Scientist: The target is a bacterial metallohydrolase: MKQLYPDLWQSKRYSSGILNTHAYLLRHPDGNILIYNTGDSEDLDHIELLGGVRYQLLSHRDEAGESLKRIQQRFGSILMFTKYEAVAINHYAKADRYFNEGDYQLGDLTVLETPGHTDGSVCFVYQSPYGKTYLFTGDTLFQWNRKWSTLVIKKAGGSEALLVKSLLKLRRVQPDVVMSSGFVGEVGLVEPTHDEWITAIDTQITRLKG

The starting minibinder is: MSEYAVDIIRALIDMYKKNPELFYSPDKDMEEFRKRLKKFYEKHVKPKGELTDEEVELVEKMINAVDELEQ

Structure prediction before any mutation:
């Protein structure tokens, strides 16, 4: 794990399919939160040295993999995702607890329903006590070779119309740091200015409506 | 992942049709992506035989990043 901020570590780039991925460990007084997934044994060893995992949060079904069960067993972590993703994720592991329906607070973390990539896609917002707002977008909005991109998987219940609505919701977030689960190339984390964030969102909405 | 493989490829086809320049780049990251796309397609999508002839042609264009004359 690479430390990015006082309370945030990033996994090595992990690639089990077409997209590159990072997982993120959020250090928290009430127990560490692993956001997304990694199968890298060196990163999991480092996570143990950082105090393990109390919660693992998935944003959607494409983050599921063989390591989910190993992480649950190794750390005794509580695996969480939305019930709408359960059919797909249950091939690898069962949730210990589902997210509540709707937008809500899970402790200090805001869970936002943002369907569009899949019908169960969510985003996480965290107001770090060190002054930055973290936004975890899953695959709802990500970097394609340093350009903002979206991807709709219709068989997974995604749609352009749902994604437009979800992007309008994300437009109201004022993130300092935006971290996708998947990406193309080397960049999966960006620090946009407010104007860059608004432009990124509005560009994608225009493309989805076109 | 393999249960959505055809739909992932179809989503990439749609992206390619709208923005082919995202796929047509000589840089190292895009070469790595095209190699992964080829491996994924050949392992999880091609054997299923579910793509149309047009879709197969577009996937091969994405993998090979062939010239702009066919756009």
């Amino acid at each position: 794990m690479k430390q990015l901020y006082p309370d945030l570590w990033q996994s090595k780039r992990y690639s089990s399919g077409i997209l590159n991925t990072h997982a993120y460990l959020l250090r928290h007084p009430d127990g560490n939160i692993l956001i997304y997934n990694t199968g890298d044994s060196e990163d999991l060893d480092h996570i143990e040295l950082l105090g393990g995992v109390r919660y693992q949060l998935l944003s959607h079904r494409d983050e599921a993999g063989e390591s989910l069960k190993r992480i649950q067993q190794r750390f005794g972590s509580i695996l969480m995702f939305t019930k709408y993703e359960a059919v797909a994720i249950n091939h690898y592991a069962k949730a210990d607890r589902y997210f509540n329906e709707g937008d809500y607070q899970l402790g200090d973390l805001t869970v936002l329903e943002t369907p569009g990539h899949t019908d169960g896609s969510v985003c996480f917002v965290y107001q770090s006590p060190y002054g930055k707002t973290y936004l975890f977008t899953g695959d709802t909005l990500f970097q394609w070779n340093r350009k903002w991109s979206t991807l709709v998987i219709k068989k997974a219940g995604g749609s352009e119309a749902l994604l437009v609505k979800s992007l309008l919701k994300l437009r109201r977030v004022q993130p300092d740091v935006v971290m996708s689960s998947g990406f193309v190339g080397e960049v999966g984390l960006v620090e946009p200015t407010h104007d860059e964030w608004i432009t990124a969102i509005d560009t994608q909405i225009t493309r989805l409506k076109g | 992942m393999s249960e959505y493989a055809v739909d992932i490829i179809r989503a990439l086809i749609d992206m390619y049709k709208k923005n082919p320049e995202l796929f047509y780049s000589p840089d190292k990251d895009m070469e790595e992506f095209r190699k992964r796309l080829k491996k994924f397609y050949e392992k999880h999508v091609k054997p299923k035989g579910e793509l149309t002839d047009e879709e197969v042609e577009l996937v091969e264009k994405m993998i090979n990043a062939v010239d702009e004359l066919e756009q």

All structures and binding effects discussed here are computed, not measured. What does L22Q do?

Colleague: It is predicted to be neutral. In this binder loop, glutamine keeps leucine's packing and backbone hydrogen bond with the target's Trp144. It adds a hydrogen bond to target Ser149, with no evident benefit, so the starting design remains the baseline.

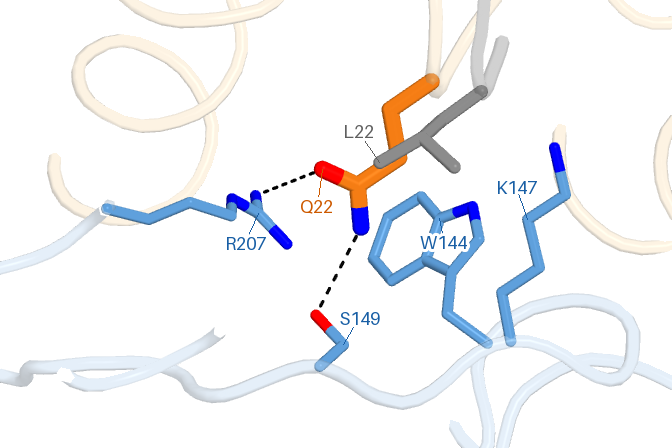
L22Q near target Trp144, Ser149 and Arg207, with the old side chain gray, the new one orange and target residues blue. Only one of the repeated predictions is pictured each time, with dashes for its possible hydrogen bonds; some don't hold up in repeat predictions, and the text doesn't count them.

Scientist: What about L12E/R36K/F40H?

Colleague: That is expected to hurt badly. In the baseline, Leu12 in helix 1 rests against target Trp144. In helix 2, Arg36 hydrogen-bonds to target Ser15 and Asn20, and Phe40 covers target Ile18. The mutant has no reliable bound pose. Making hydrophobic contacts polar may be the trouble, but no single mutation can be blamed.

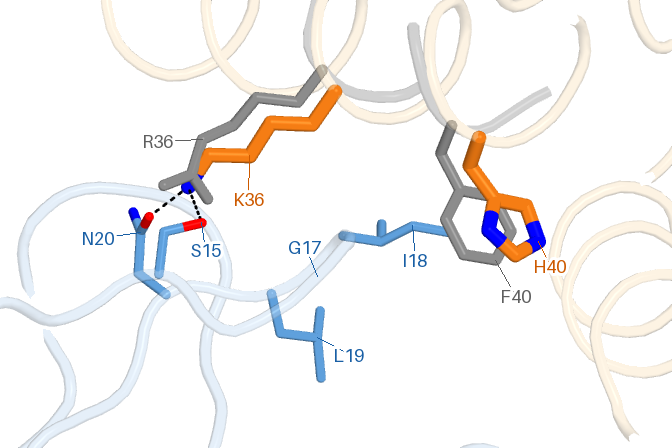
R36K and F40H beside target Ser15, Ile18 and Asn20.

Scientist: And R36W alone?

Colleague: It is predicted to be strongly deleterious, and again the binder cannot be placed with confidence. Perhaps a rigid, bulky ring does not fit where flexible arginine reaches the target's Ser15 and Asn20.

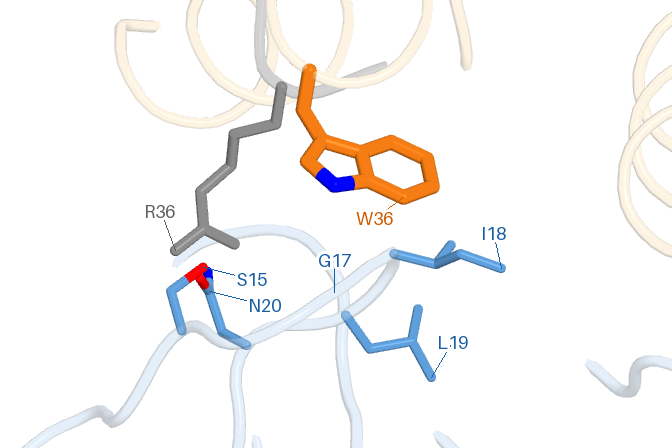
R36W beside target Ser15, Ile18 and Asn20.

Scientist: How does E3W fare?

Colleague: It is expected to help. Glu3, in the binder's N-terminal loop, only grazes target His91 and Lys155, whereas tryptophan lies against Ala88, His91 and Tyr92 on a helical part of the target. That partly aromatic patch plausibly suits a broad ring. Binder Tyr4 loses its hydrogen bond to target Arg61 and its contact with Lys155, but binder Tyr4 and Ala11 now touch target Ile153, and binder Lys18 forms a salt bridge with target Glu160. This design becomes the baseline.

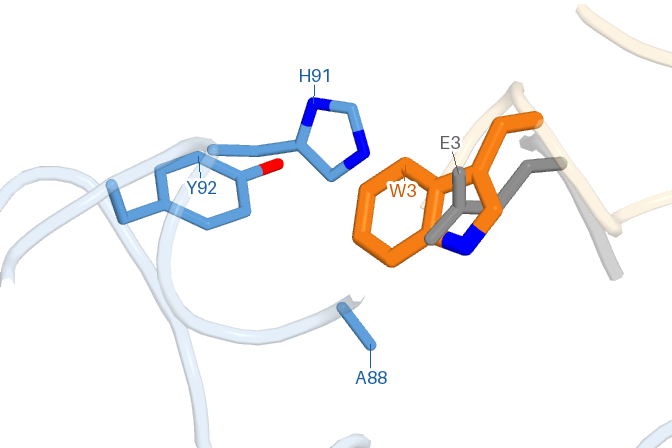
E3W with target Ala88, His91 and Tyr92.

Scientist: What happens when N64D is added?

Colleague: The predicted effect is neutral. Neither asparagine nor aspartate makes a lasting target contact from this spot in helix 3, and the mutation is not kept.

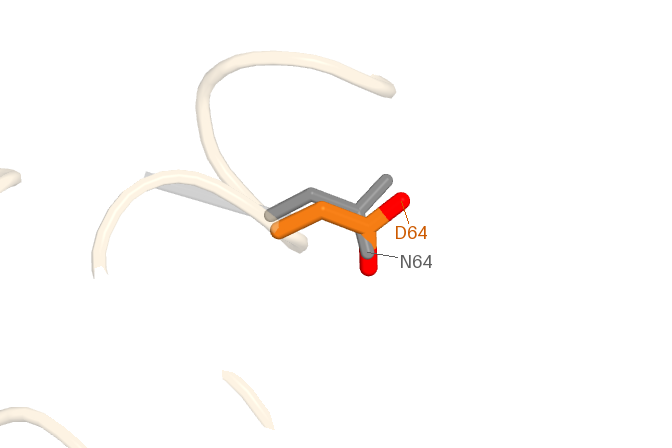
N64D, with no target residue near enough to draw.

Scientist: And F23Q/D27N/E32L?

Colleague: Together they are expected to hurt. Loop residue 27 still hydrogen-bonds to target Asn145, but Gln23 gives up phenylalanine's contact with target Trp144, and Leu32 in helix 2 cannot form glutamate's salt bridge with target Arg13. Binder Arg36 also loses its hydrogen bond to target Ser15. Any of these losses could contribute.

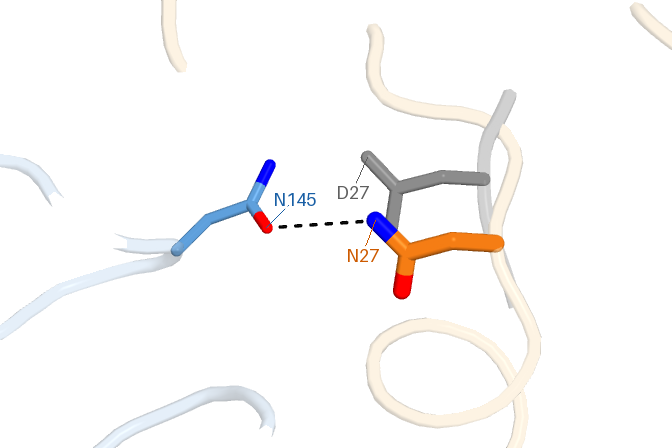
D27N beside target Asn145.

Scientist: What does A11P do?

Colleague: It is predicted to be highly deleterious. Ala11 sits against the target's Leu151 and Ile153, and proline retains only Leu151. Binder Trp3, Tyr4 and Arg36 lose some packing too. Proline lacks the backbone amide hydrogen that a helix uses, so it probably distorts helix 1.

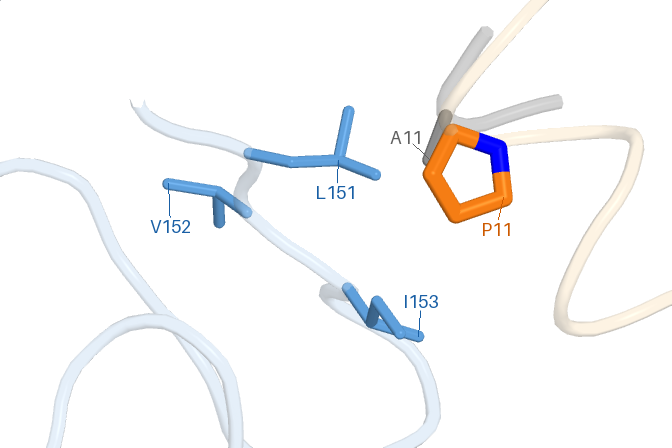
A11P with target Leu151, Val152 and Ile153.

Scientist: How about L12M/D29T/M30F?

Colleague: This design is expected to hurt binding. Residue 12 trades the target's Trp144 and Leu151 for Ile18. In helix 2, Thr29 removes a negative charge near target Glu186, and Phe30 adds target Val184 to methionine's contacts. Those look attractive, but binder Trp3, Ala11 and Asp27 lose their links to target His91, Ile153 and Asn145, respectively. The losses may outweigh the gains, though the mutations' effects cannot be separated.

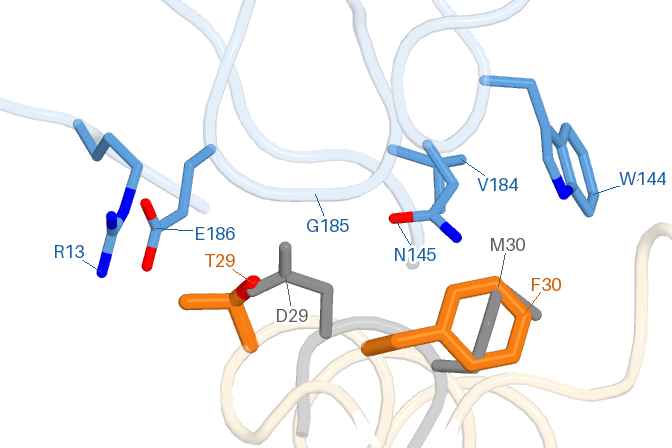
D29T and M30F near target Trp144, Asn145, Val184 and Glu186.

Scientist: What is the prediction for F33K?

Colleague: It is predicted to be deleterious. From helix 2, Phe33 nestles among target Ile18, Trp144 and Val184. Lysine keeps Trp144 and reaches target Phe183, hydrogen-bonding to its backbone, but leaves Ile18 and Val184. Contacts shift elsewhere as well, breaking binder Lys18's salt bridge. A charged side chain seems a poor match for this hydrophobic cluster.

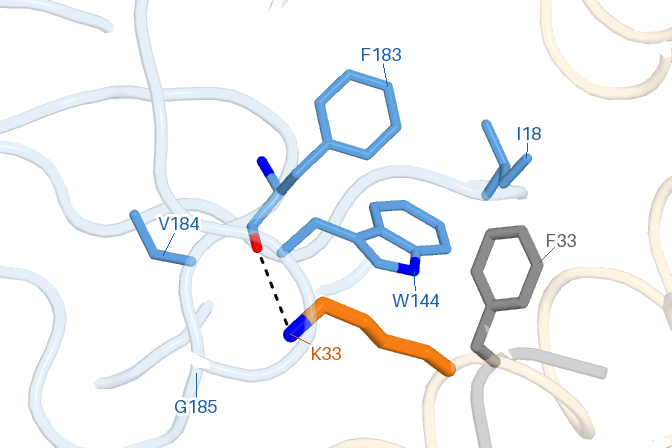
F33K among target Ile18, Trp144, Phe183 and Val184.

Scientist: And F23I/E32D/R36H?

Colleague: The combination is expected to hurt. Ile23 hardly reaches target Trp144, and the shorter Asp32 loses the salt bridge to target Arg13. His36 still touches target Ile18 but lacks arginine's hydrogen bonds. Binder Asp29 gains a salt bridge with target Arg146, apparently not enough to compensate. As with F23Q/D27N/E32L, positions 23 and 32 change together, so their separate importance is uncertain.

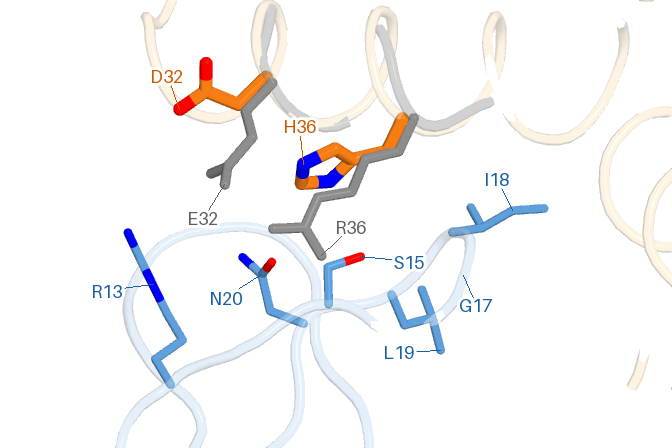
R36H and E32D near target Arg13, Ser15, Ile18 and Asn20.

Scientist: What does R36L do?

Colleague: It is predicted to be neutral, so the baseline stands. Leucine gives up the hydrogen bonds yet still lies against target Ser15 and Ile18. Binder Glu32 picks up a hydrogen bond to target Asn20, and binder Ile8 and Leu12 meet target Ile18 as Phe33 leaves it. Arginine's hydrogen bonds thus look dispensable, which suggests that tryptophan's problem here is size or shape.

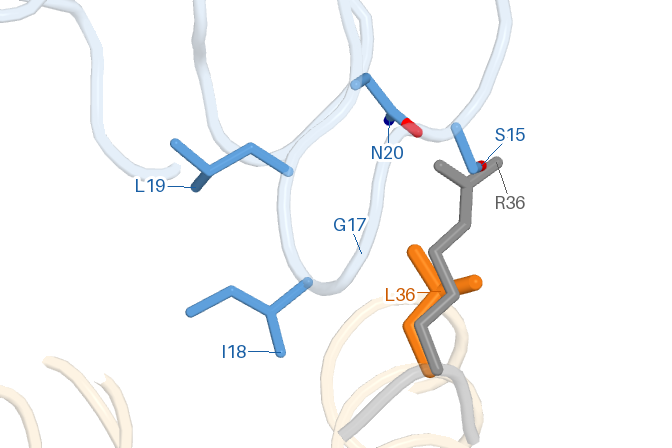
R36L beside target Ser15, Ile18 and Asn20.

Scientist: What about D7N/F23S/F33G?

Colleague: It is expected to hurt severely, and no trustworthy pose emerges. In the baseline, Asp7 contacts target Lys155, and both phenylalanines press on target Trp144. Removing both rings probably strips away much of the hydrophobic interface, and glycine may loosen helix 2, though this design isolates neither effect.

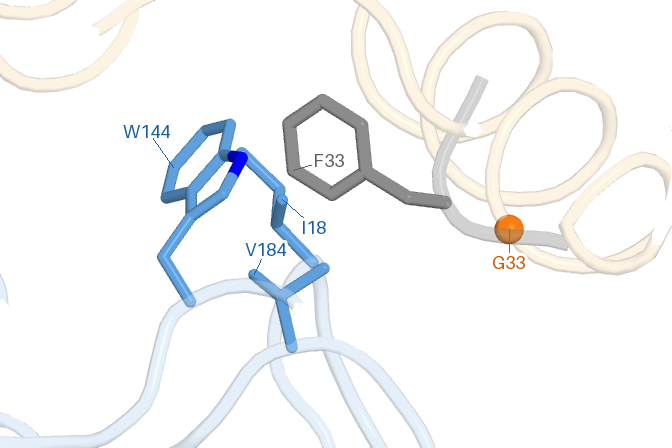
F33G laid onto the baseline's pose, with target Ile18, Trp144 and Val184.

Scientist: And D7R by itself?

Colleague: That mutation is predicted to be strongly deleterious. Arginine in helix 1 keeps the contact with target Lys155 and even hydrogen-bonds to its backbone. Binder Tyr4 gains target Asp62, while binder Trp3 loses target His91. These contacts do not explain so large an effect, though a positive charge beside Lys155 may be unfavorable.

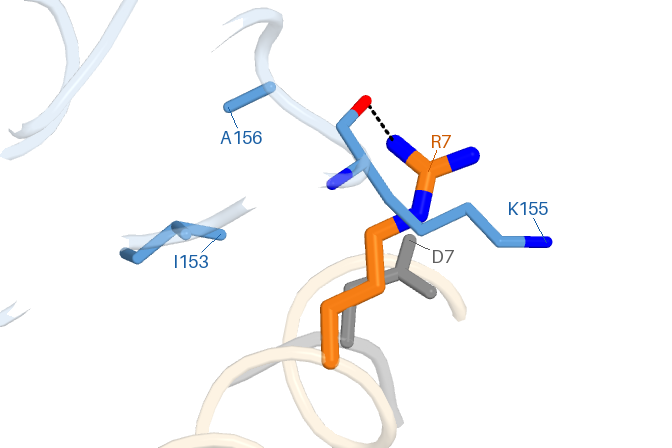
D7R with target Ile153, Lys155 and Ala156.

Scientist: How does F40L compare?

Colleague: It is expected to make little difference and is not carried forward. Leucine only brushes target Ile18, where phenylalanine makes fuller contact, so that packing appears to be secondary.

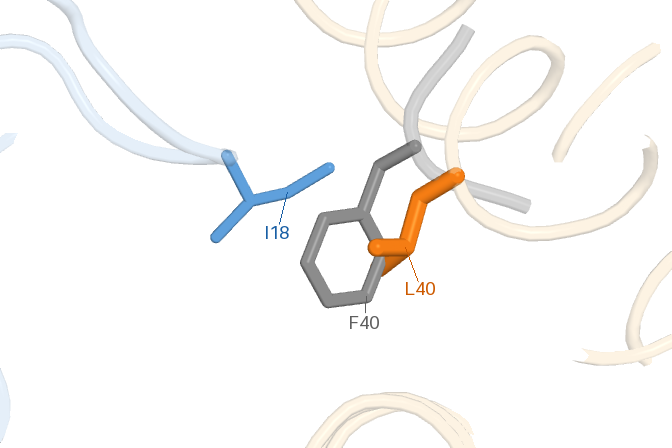
F40L beside target Ile18.

Scientist: What about M15K/L22D/N64D?

Colleague: This set is predicted to be beneficial. Lys15 in helix 1 keeps methionine's contact with target Trp144, adds Leu151, and hydrogen-bonds to the target's Ser149 and Thr150 backbone. Lysine's hydrocarbon stem and polar tip plausibly suit that mixed surface. Asp22 retains the backbone hydrogen bond to Trp144 and exchanges leucine's packing for a salt bridge with target Arg207. Nearby, binder Lys18 hydrogen-bonds to the backbone of target Arg207 and Leu208. N64D is neutral alone and still makes no stable contact, so the gain probably comes from one or both of the others. All three enter the baseline.

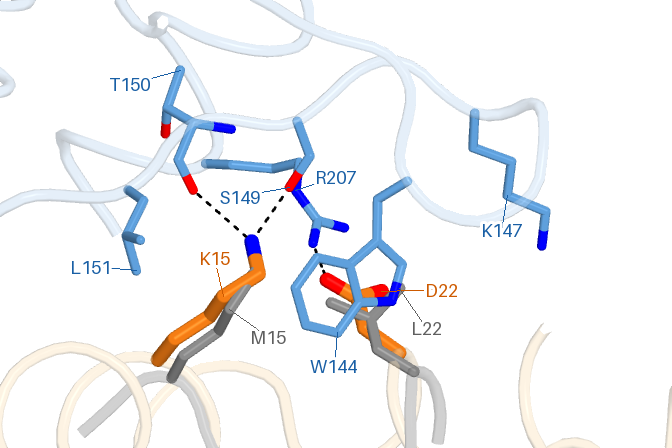
M15K and L22D with target Trp144, Ser149, Thr150, Leu151 and Arg207.

Scientist: And L12P?

Colleague: It is expected to hurt greatly. Leu12 touches target Ile18, Trp144 and Leu151 in the baseline, and with proline there is no dependable pose. The mutation probably both removes central packing and disrupts helix 1.

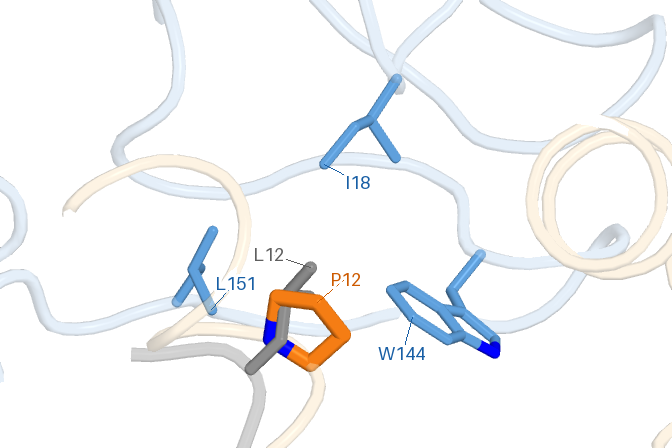
L12P laid onto the baseline's pose, with target Ile18, Trp144 and Leu151.

Scientist: Which design is best overall?

Colleague: The one carrying E3W/M15K/L22D/N64D. It is predicted to be far better than the start, with a confidently modelled interface. Its sequence is: MSWYAVDIIRALIDKYKKNPEDFYSPDKDMEEFRKRLKKFYEKHVKPKGELTDEEVELVEKMIDAVDELEQ

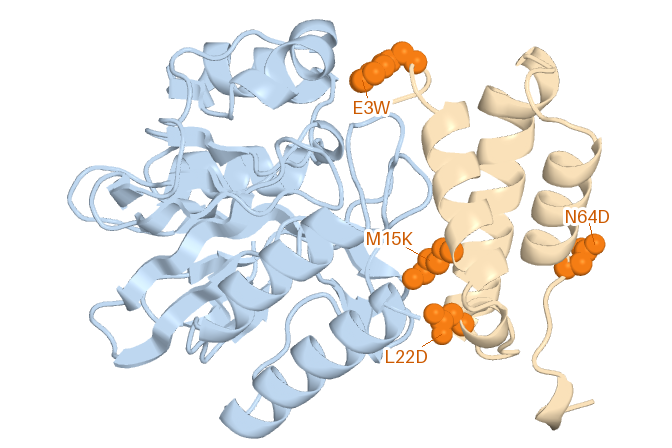
The final complex, with the target pale blue, the binder pale orange and the side chains of E3W/M15K/L22D/N64D as orange spheres.

Scientist: So what does this target want from a binder?

Colleague: The predictions favor a hydrophobic center around the target's Trp144, Ile18, Leu151 and Val184, supplied by binder Ala11, Leu12, Phe23, Met30 and Phe33, plus a large aromatic at position 3 against target Ala88 and His91. Around these, they favor matched polar groups: Lys15 toward target Ser149 and Thr150, Asp22 toward target Arg207, and Glu32 toward target Arg13, although support for those three comes only from combined mutations. Binder positions 36 and 40 each tolerate leucine, and position 64 seems to matter little.

They disfavor proline at 11 or 12 in helix 1, arginine at 7 beside target Lys155, lysine at 33, tryptophan at 36, and combinations that strip hydrophobic side chains away from target Trp144.